Q: The target is a bacterial GIY-YIG domain-containing protein: MNRAWIYIVLCSDGSYYVGSTTDLEQRINDHNSSRYEGYTSSRLPVKLLWSSEFSDIRYAFEYERKIKKWSRAKKEALMRGDYDLLHILSRSTAMKERRSV

The starting antibody Fv is: VH: QVQLVESGGGVVRPGRSLRLSCAASGFTFSRHQMNWVRQAPGKGLEWVAYISQGSSTIYYRDSVKGRFTISRDDSKNTLYLQMNSLRTEDTAVYYCARAGTFYGLRGNYRWTFFVWGLGTTVTVSS VL: DIVMTQSPLSLSVTPGEPASISCRSSQSLLNNFGVSFLDWYLQKPGHSPQLLIYLDSIRESGVPDRFSGSGSGTEYTLKISRVEAEDVGVYYCMQNYQIPPTFGQGTKLEIK

The predicted pose of the binder on its target:
């Protein structure tokens, strides 16, 4: 099974980080064990707030790149399932909700 | 503007029925989980019932299970609560609430009430 | 059911002074990813409840930054750094860790 995930974590400084992975639990462990270099390594611990599953890592990666650039308000609308607010804030219909675990 | 407006409250005797409605506007109703929360006079808040998108998952507080039925009509953007066999302890202001969800235990989503209705009053007295 | 216990149940505060409201749960609200499933709501007199803080520490849009939440496990605190007249009302904590979601009994905040 080619499962892939996009995810949003809350960092210790209150910021959000968006990533993609093929193993969600391991990736969160890697963040919190300092085995994942980058933005989050100085902002630990991180808390998984939201994820969405894809059948292909390439789709997850494409959506990760788009969502990373979104405002805080758009990320929050996505995470709580407020797609109408998300549409208003972005004027976009490209956002697809994959099954979330 | 996002809005939830309840109606259908009233004064009834124990054992009777009422049907509450919650009219939703300003958002795509069919994409959201909905809840009823009540508040007895001078008391705190108490969750009553939950319904998922597509009505596939429904939960009730134990004290209303078997007496109350939550339902939704997505074509009318309306949430319902059918209340049968009403008791004096069901006396309360009833709010509908739109929930947002977050990653929970074992992947289950848990909900936060981001939008609340205006409330409708139900009084059950003899 | 998870029992939520608030303290104090009533609080009188001089404007401009800080306030602190505690909420304790009968079991941990922390999941395996470090998320605490505890929300704070305010009900102003004559109004419906409104969300202030969700998931322990995230402020809802439009909530002033003088409101902050913190805690972990079974103990949670809502702080108001400088109380204003508009903050009057009843504050409720709520757990959404498990069904049924349950509220604390409320803390009434008044101005001296």
């Amino acid at each position: 099974m080619n499962r892939a995930w996009i995810y949003i974590v809350l960092c210790s400084d209150g910021s959000y980080y968006v990533g993609s992975t093929t193993d969600l639990e391991q990736r969160i462990n890697d963040h919190n064990s300092s085995r994942y270099e980058g933005y989050t390594s100085s902002r630990l611990p991180v808390k998984l707030l939201w994820s969405s599953e894809f059948s292909d890592i390439r789709y997850a990666f494409e959506y990760e790149r788009k969502i990373k650039k979104w405002s805080r308000a758009k990320k929050e609308a996505l995470m709580r399932g407020d797609y109408d607010l998300l549409h208003i804030l972005s004027r976009s219909t490209a956002m697809k909700e994959r099954r979330s675990v | 503007q996002v809005q939830l407006v309840e109606s259908g409250g009233g004064v009834v005797r124990p054992g009777r029925s009422l049907r509450l409605s919650c009219a939703a506007s300003g958002f795509t109703f069919s994409r959201h989980q909905m809840n009823w929360v009540r508040q007895a006079p001078g008391k705190g808040l108490e969750w009553v019932a939950y319904i998922s998108q597509g009505s596939s998952t429904i939960y009730y507080r134990d004290s209303v299970k078997g007496r109350f039925t939550i339902s939704r009509d997505d074509s009318k953007n309306t949430l319902y609560l059918q209340m049968n066999s009403l008791r004096t302890e069901d006396t309360a202001v009833y709010y509908c609430a739109r929930a947002g969800t977050f990653y929970g235990l074992r992947g289950n989503y848990r909900w936060t009430f981001f939008v609340w209705g205006l409330g409708t009053t139900v009084t059950v007295s003899s | 059911d998870i029992v939520m216990t608030q303290s104090p149940l009533s609080l009188s505060v001089t404007p401009g002074e800080p306030a602190s409201i505690s909420c304790r749960s009968s079991q941990s609200l922390l999941n395996n990813f470090g998320v605490s499933f505890l929300d704070w709501y305010l009900q102003k007199p004559g109004h419906s409840p409104q969300l202030l803080i969700y998931l322990d520490s995230i402020r809802e849009s439009g909530v002033p930054d003088r409101f902050s939440g913190s805690g972990s496990g079974t103990e949670y605190t809502l702080k108001i750094s400088r109380v204003e007249a508009e903050d009057v009302g009843v504050y409720y904590c709520m757990q959404n860790y498990q069904i049924p979601p349950t509220f604390g009994q409320g803390t009434k905040l008044e101005i001296k």

How does it sit?

A: Every structure and binding outcome here, however plausible, is computed rather than measured. Numbering is sequential along each chain; binder residues carry VH or VL, and all others are the target's.

VH Phe27 and Thr28 meet target Asp84, and VH Arg98 pairs with Asp82. Target Arg80 touches VH Phe102, VH Phe114 and VL Glu60. VH Tyr103 lies along the target strand at Leu48 and Leu49, while VL Phe33 covers target Glu25, Ile28 and Leu48.

Q: What happens with VL F33W, S57F and I58F?

A: Besides that VL Phe33 patch, these involve target Leu10, which VL Ile58 rests against and VL Ser57 grazes. By the model, the candidate is less likely to bind. It has no reliable placement; three larger side chains may crowd the interface.

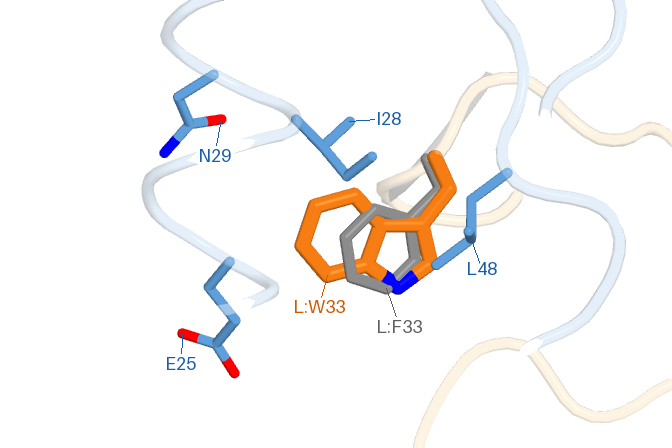
VL F33W beside target Glu25, Ile28 and Leu48, with the old side chain gray, the new orange and the target blue. These views use one predicted model apiece and draw its polar contacts as dashes; the text follows the consensus of the predictions, so the two can differ.

Q: And VH T28Y and G107L with VL V35G?

A: VH Thr28 hydrogen-bonds to Asp84, VL Val35 leans on Lys47, and VH Gly107 has no lasting contact. Predicted binding becomes less likely. The pose is uncertain, but losing threonine's short hydroxyl and valine's packing could both matter.

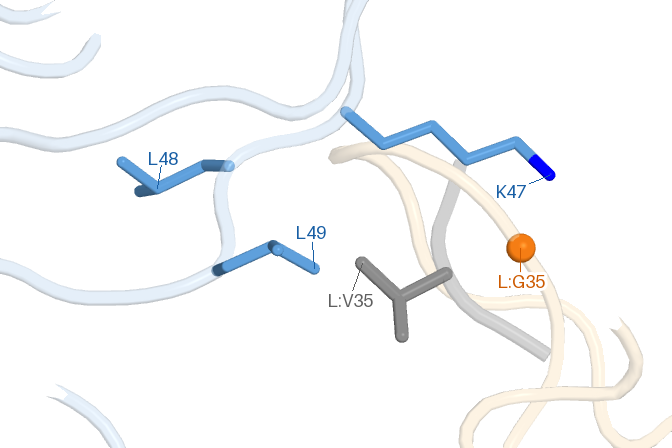
VL V35G near target Lys47, overlaid on the earlier pose.

Q: What about VH T28K and G107F with VL G34E and S57W?

A: VH Thr28 holds Asp84 and VH Gly107 is free; VL Gly34 brushes Lys47, and VL Ser57 brushes Leu10. The model finds binding less likely. No dependable pose emerges, though lysine's charge may be a poor substitute for threonine's hydrogen-bond geometry.

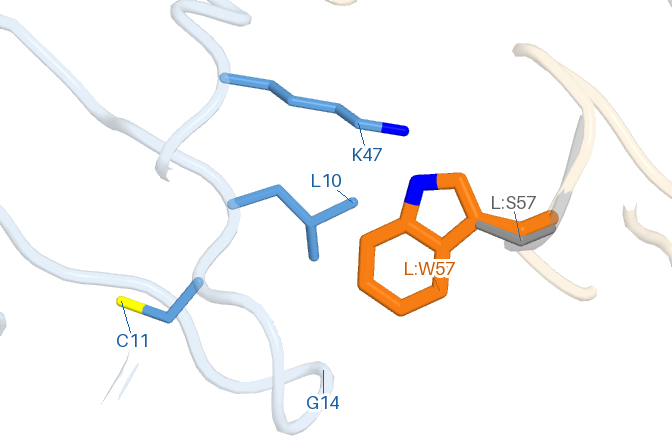
VL S57W near target Leu10 and Lys47, overlaid on the earlier pose.

Q: How do VH R98L, F102Y and F114K fare with VL F33V?

A: VH Arg98 salt-bridges Asp82, both VH phenylalanines touch Arg80, and VL Phe33 covers the Ile28 patch. Binding is computed to be less likely. Contacts are unresolved, but leucine cannot keep the bridge, and lysine might repel Arg80.

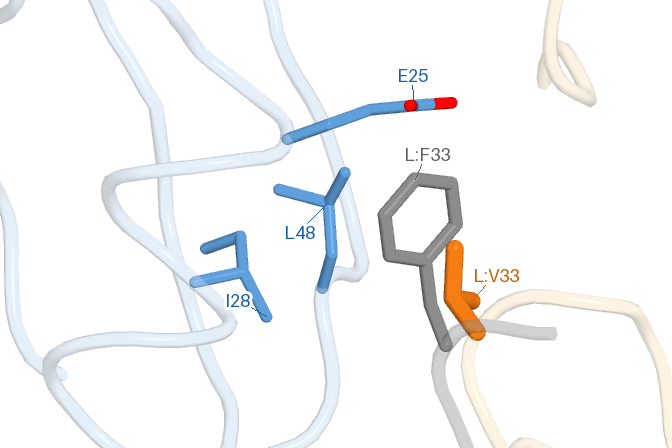
VL F33V near target Ile28 and Leu48, overlaid on the earlier pose.

Q: And VH T28Q, R98I and F102L with VL E60D?

A: The originals engage target Asp84, Asp82, Met79 and Arg80. This candidate is less likely to bind, the model says. Its placement is unclear; removing one salt-bridge partner and shortening another plausibly loosens the hold on this charged stretch.

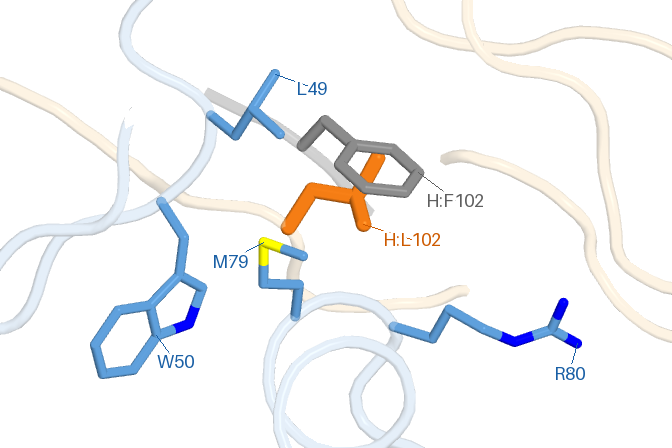
VH F102L beside target Met79 and Arg80.

Q: What of VH F27L, G100H and G107M with VL I58V?

A: VH Phe27 lies against Asp84, VH Gly100 skims Arg80, VH Gly107 is unengaged, and VL Ile58 meets Leu10. The modelled chance of binding falls. Without a trustworthy pose, reduced packing and crowding by histidine are only guesses.

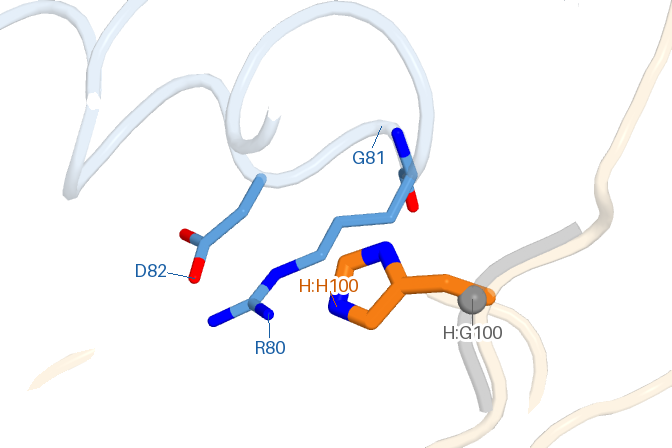
VH G100H near target Arg80 and Asp82, overlaid on the earlier pose.

Q: And VH R98H and Y109W with VL F33I?

A: VH Arg98 pairs with Asp82, VH Tyr109 grazes Ser51, and VL Phe33 covers the Ile28 patch. Binding is again predicted to be less likely. The geometry is unsettled, but histidine, shorter and mostly neutral, probably cannot replace arginine's bridge.

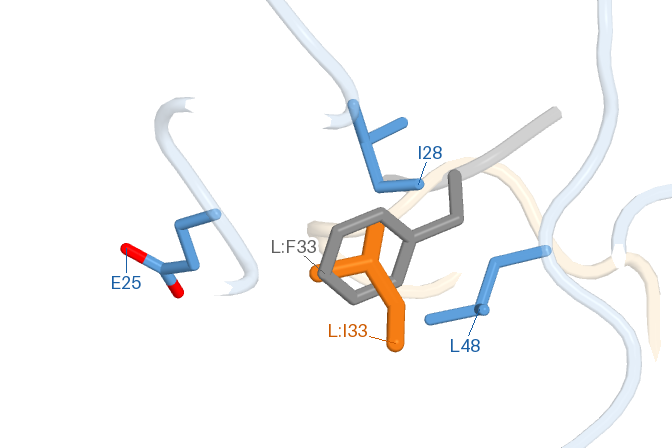
VL F33I beside target Glu25, Ile28 and Leu48.

Q: What about VH H32N and F114Y with VL F33E and Y97F?

A: VH His32 skims the Asp82 loop, VH Phe114 meets Arg80, VL Phe33 covers its patch, and VL Tyr97 has no steady partner. The model rates binding less likely, so the starting design remains the incumbent. No firm pose results; glutamate may repel Glu25 and suit the nonpolar neighbours poorly.

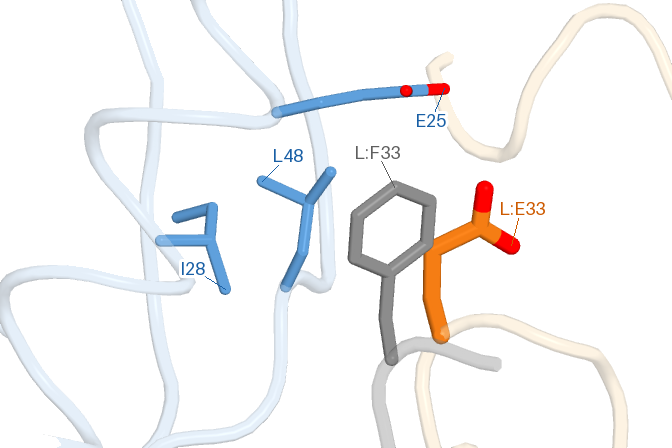
VL F33E beside target Glu25, Ile28 and Leu48.

Q: And VH F114V with VL F33G, G34A and S57R?

A: The phenylalanines cover Arg80 and the Ile28 patch; the small residues brush Lys47 and Leu10. This comes out less likely to bind in the model. Its position is doubtful, perhaps because two packing rings disappear.

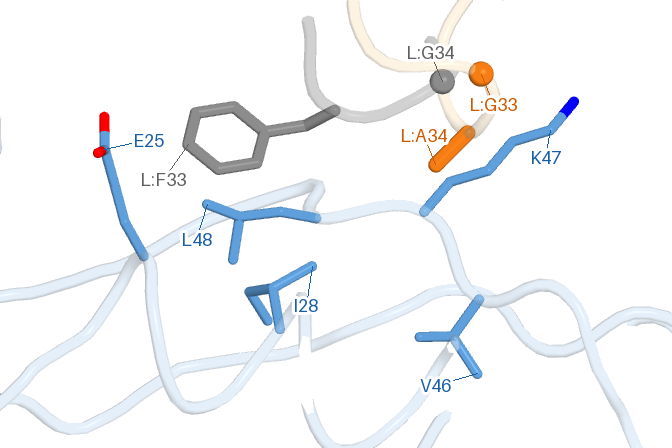
VL F33G and G34A near target Ile28 and Lys47, overlaid on the earlier pose.

Q: What about VH H32Y and G104I with VL F33Y?

A: VH His32 skims target Gly81, Asp82 and Asp84, VH Gly104 has no steady contact, and VL Phe33 covers its patch. By the model, this candidate is far more likely to bind, and it becomes the incumbent.

VH Tyr32 packs against and hydrogen-bonds to both aspartates, also reaching the backbone of Tyr83 and Asp84. VH Ile104 adds nonpolar contact with Leu48 and Leu49. VL Tyr33 keeps the ring's packing and hydrogen-bonds to Glu25. Any of these could contribute.

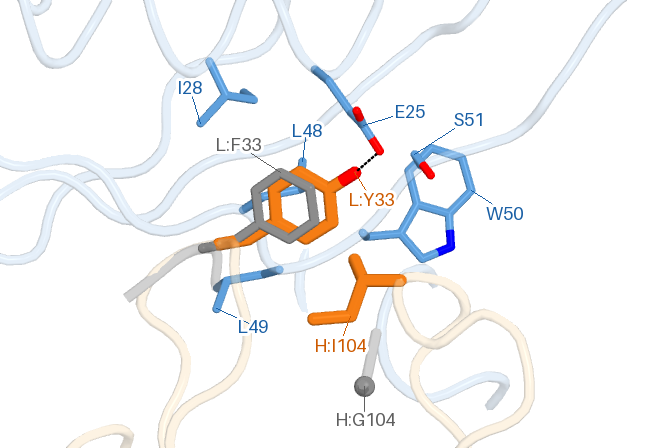
VL F33Y and VH G104I beside target Glu25, Ile28, Leu48 and Leu49.

Q: And VH Y32V and Y103L with VL Y33L and V35S?

A: VH Tyr32 holds the aspartates and VL Tyr33 the Glu25 patch; VH Tyr103 and VL Val35 now only brush the target strand. Predicted binding is far less likely. The pose is unreliable, possibly because aliphatic side chains cannot supply the tyrosines' hydrogen bonds.

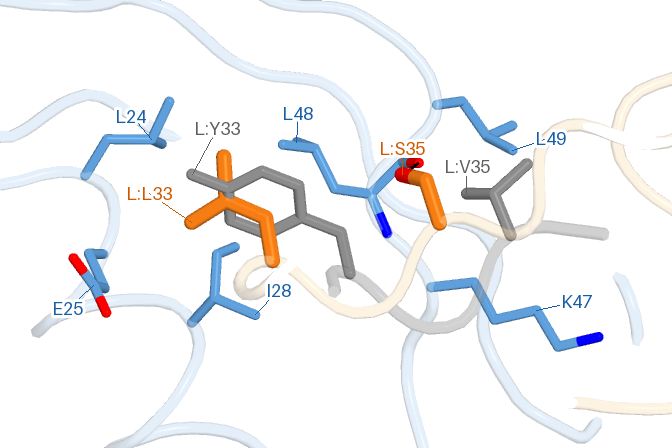
VL Y33L and V35S beside target Glu25, Ile28 and Lys47.

Q: How about VH T101V, Y103Q and Y109K with VL N96S?

A: VH Thr101 bonds backbone to backbone with Arg80, VH Tyr103 grazes Trp50 and Ser51, and the others lack steady contacts. The model judges binding more likely, and all four carry forward. VH Val101 keeps its bond, while the backbones of VH Gln103 and Ile104 gain bonds to Ser51. The loop may fit the strand better.

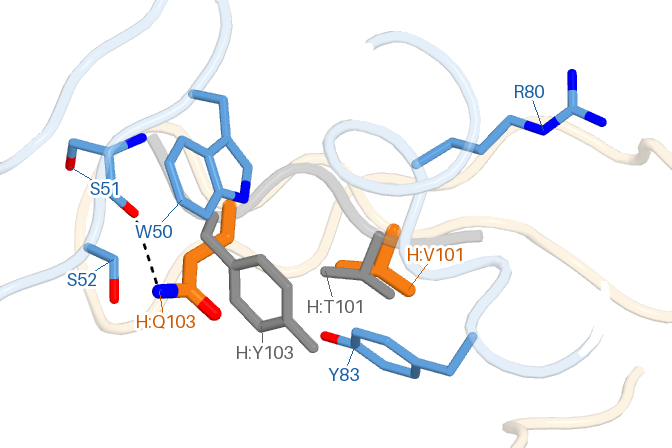
VH Y103Q and T101V beside target Trp50, Ser51 and Arg80.

Q: And VH R31S, T112S and F113L with VL I99L?

A: Only VH Arg31 reaches the target, grazing Tyr83. This candidate is computed as more likely to bind and takes over. None of the new residues makes steady contact, and VH Gln103 loses its Ser51 bond, so contacts do not explain the gain.

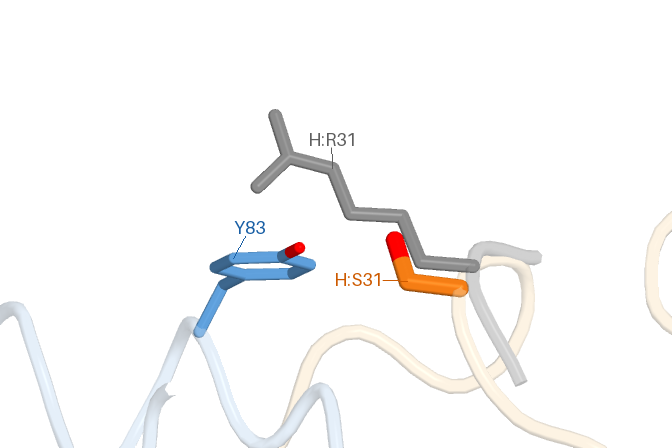
VH R31S near target Tyr83.

Q: What do VH Y32H, I104G and G107D do?

A: VH Tyr32 holds both aspartates, VH Ile104 meets Leu48, Leu49 and Ser51, and VH Gly107 is free. Modelled binding is about as likely as before, and the incumbent stays.

VH His32 merely rests against Asp82, VH Gly104 keeps the Ser51 bonds, and VH Asp107 finds no partner. VH Phe102 leaves Met79, but VH Leu105 gains Leu49, and VH Arg106 gains Leu24 and Leu48. That repacking may offset the two reversions.

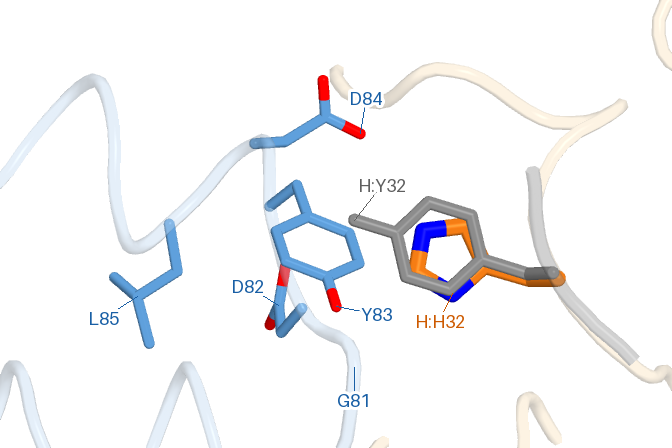
VH Y32H beside target Asp82, Tyr83 and Asp84.

Q: And VH T28H and F114V with VL Y54D?

A: VH Thr28 bonds to Asp84, VH Phe114 lies against Arg80, and framework VL Tyr54 skims Glu76 and Arg80. The model makes binding far less likely. No credible placement emerges; disturbing the Asp84 and Arg80 contacts together may be responsible.

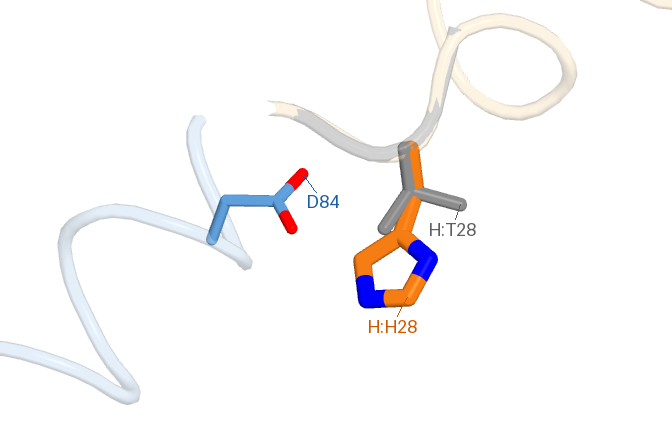
VH T28H near target Asp84, overlaid on the earlier pose.

Q: What about VH N108D and W111F with VL Y97F?

A: None of the originals touches the target steadily. Binding is predicted to be more likely, making this the incumbent. The replacements also lack contacts, but VH Gln103 regains its Ser51 bond and VH Phe102 leaves Met79, suggesting an indirect effect on loop shape.

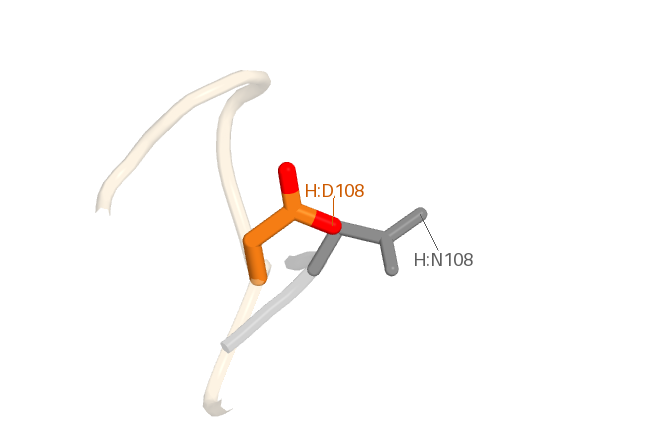
VH N108D, with no target residue close enough to draw.

Q: Which design is best overall?

A: That candidate, by the model far more likely to bind than the start: VH: QVQLVESGGGVVRPGRSLRLSCAASGFTFSSYQMNWVRQAPGKGLEWVAYISQGSSTIYYRDSVKGRFTISRDDSKNTLYLQMNSLRTEDTAVYYCARAGVFQILRGDKRFSLFVWGLGTTVTVSS VL: DIVMTQSPLSLSVTPGEPASISCRSSQSLLNNYGVSFLDWYLQKPGHSPQLLIYLDSIRESGVPDRFSGSGSGTEYTLKISRVEAEDVGVYYCMQSFQLPPTFGQGTKLEIK

It has a confidently predicted interface and carries VH R31S, H32Y, T101V, Y103Q, G104I, N108D, Y109K, W111F, T112S and F113L, plus VL F33Y, N96S, Y97F and I99L.

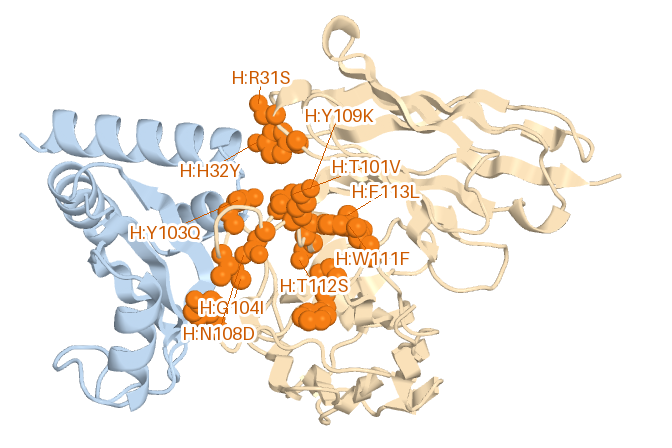
The final complex, target pale blue and binder pale orange, with mutated side chains as orange spheres.

Q: What does this target want from a binder?

A: The predictions favor hydrogen-bond donors and a positive charge at target Asp82 and Asp84, supplied by VH Thr28, Tyr32 and Arg98. Around target Arg80 they favor the rings of VH Phe102 and Phe114 and the acid of VL Glu60. The target strand takes backbone bonds at Ser51 and nonpolar packing at Leu48 and Leu49, here from VH Ile104, though that residue and VH Tyr32 are replaceable in one combination. Tyrosine suits VL 33, covering Ile28 and Leu48, although its Glu25 bond does not persist.

The predictions discourage stripping these rings, breaking the salt bridges or replacing VH Thr28. Since every candidate combines mutations, no single position's contribution is isolated.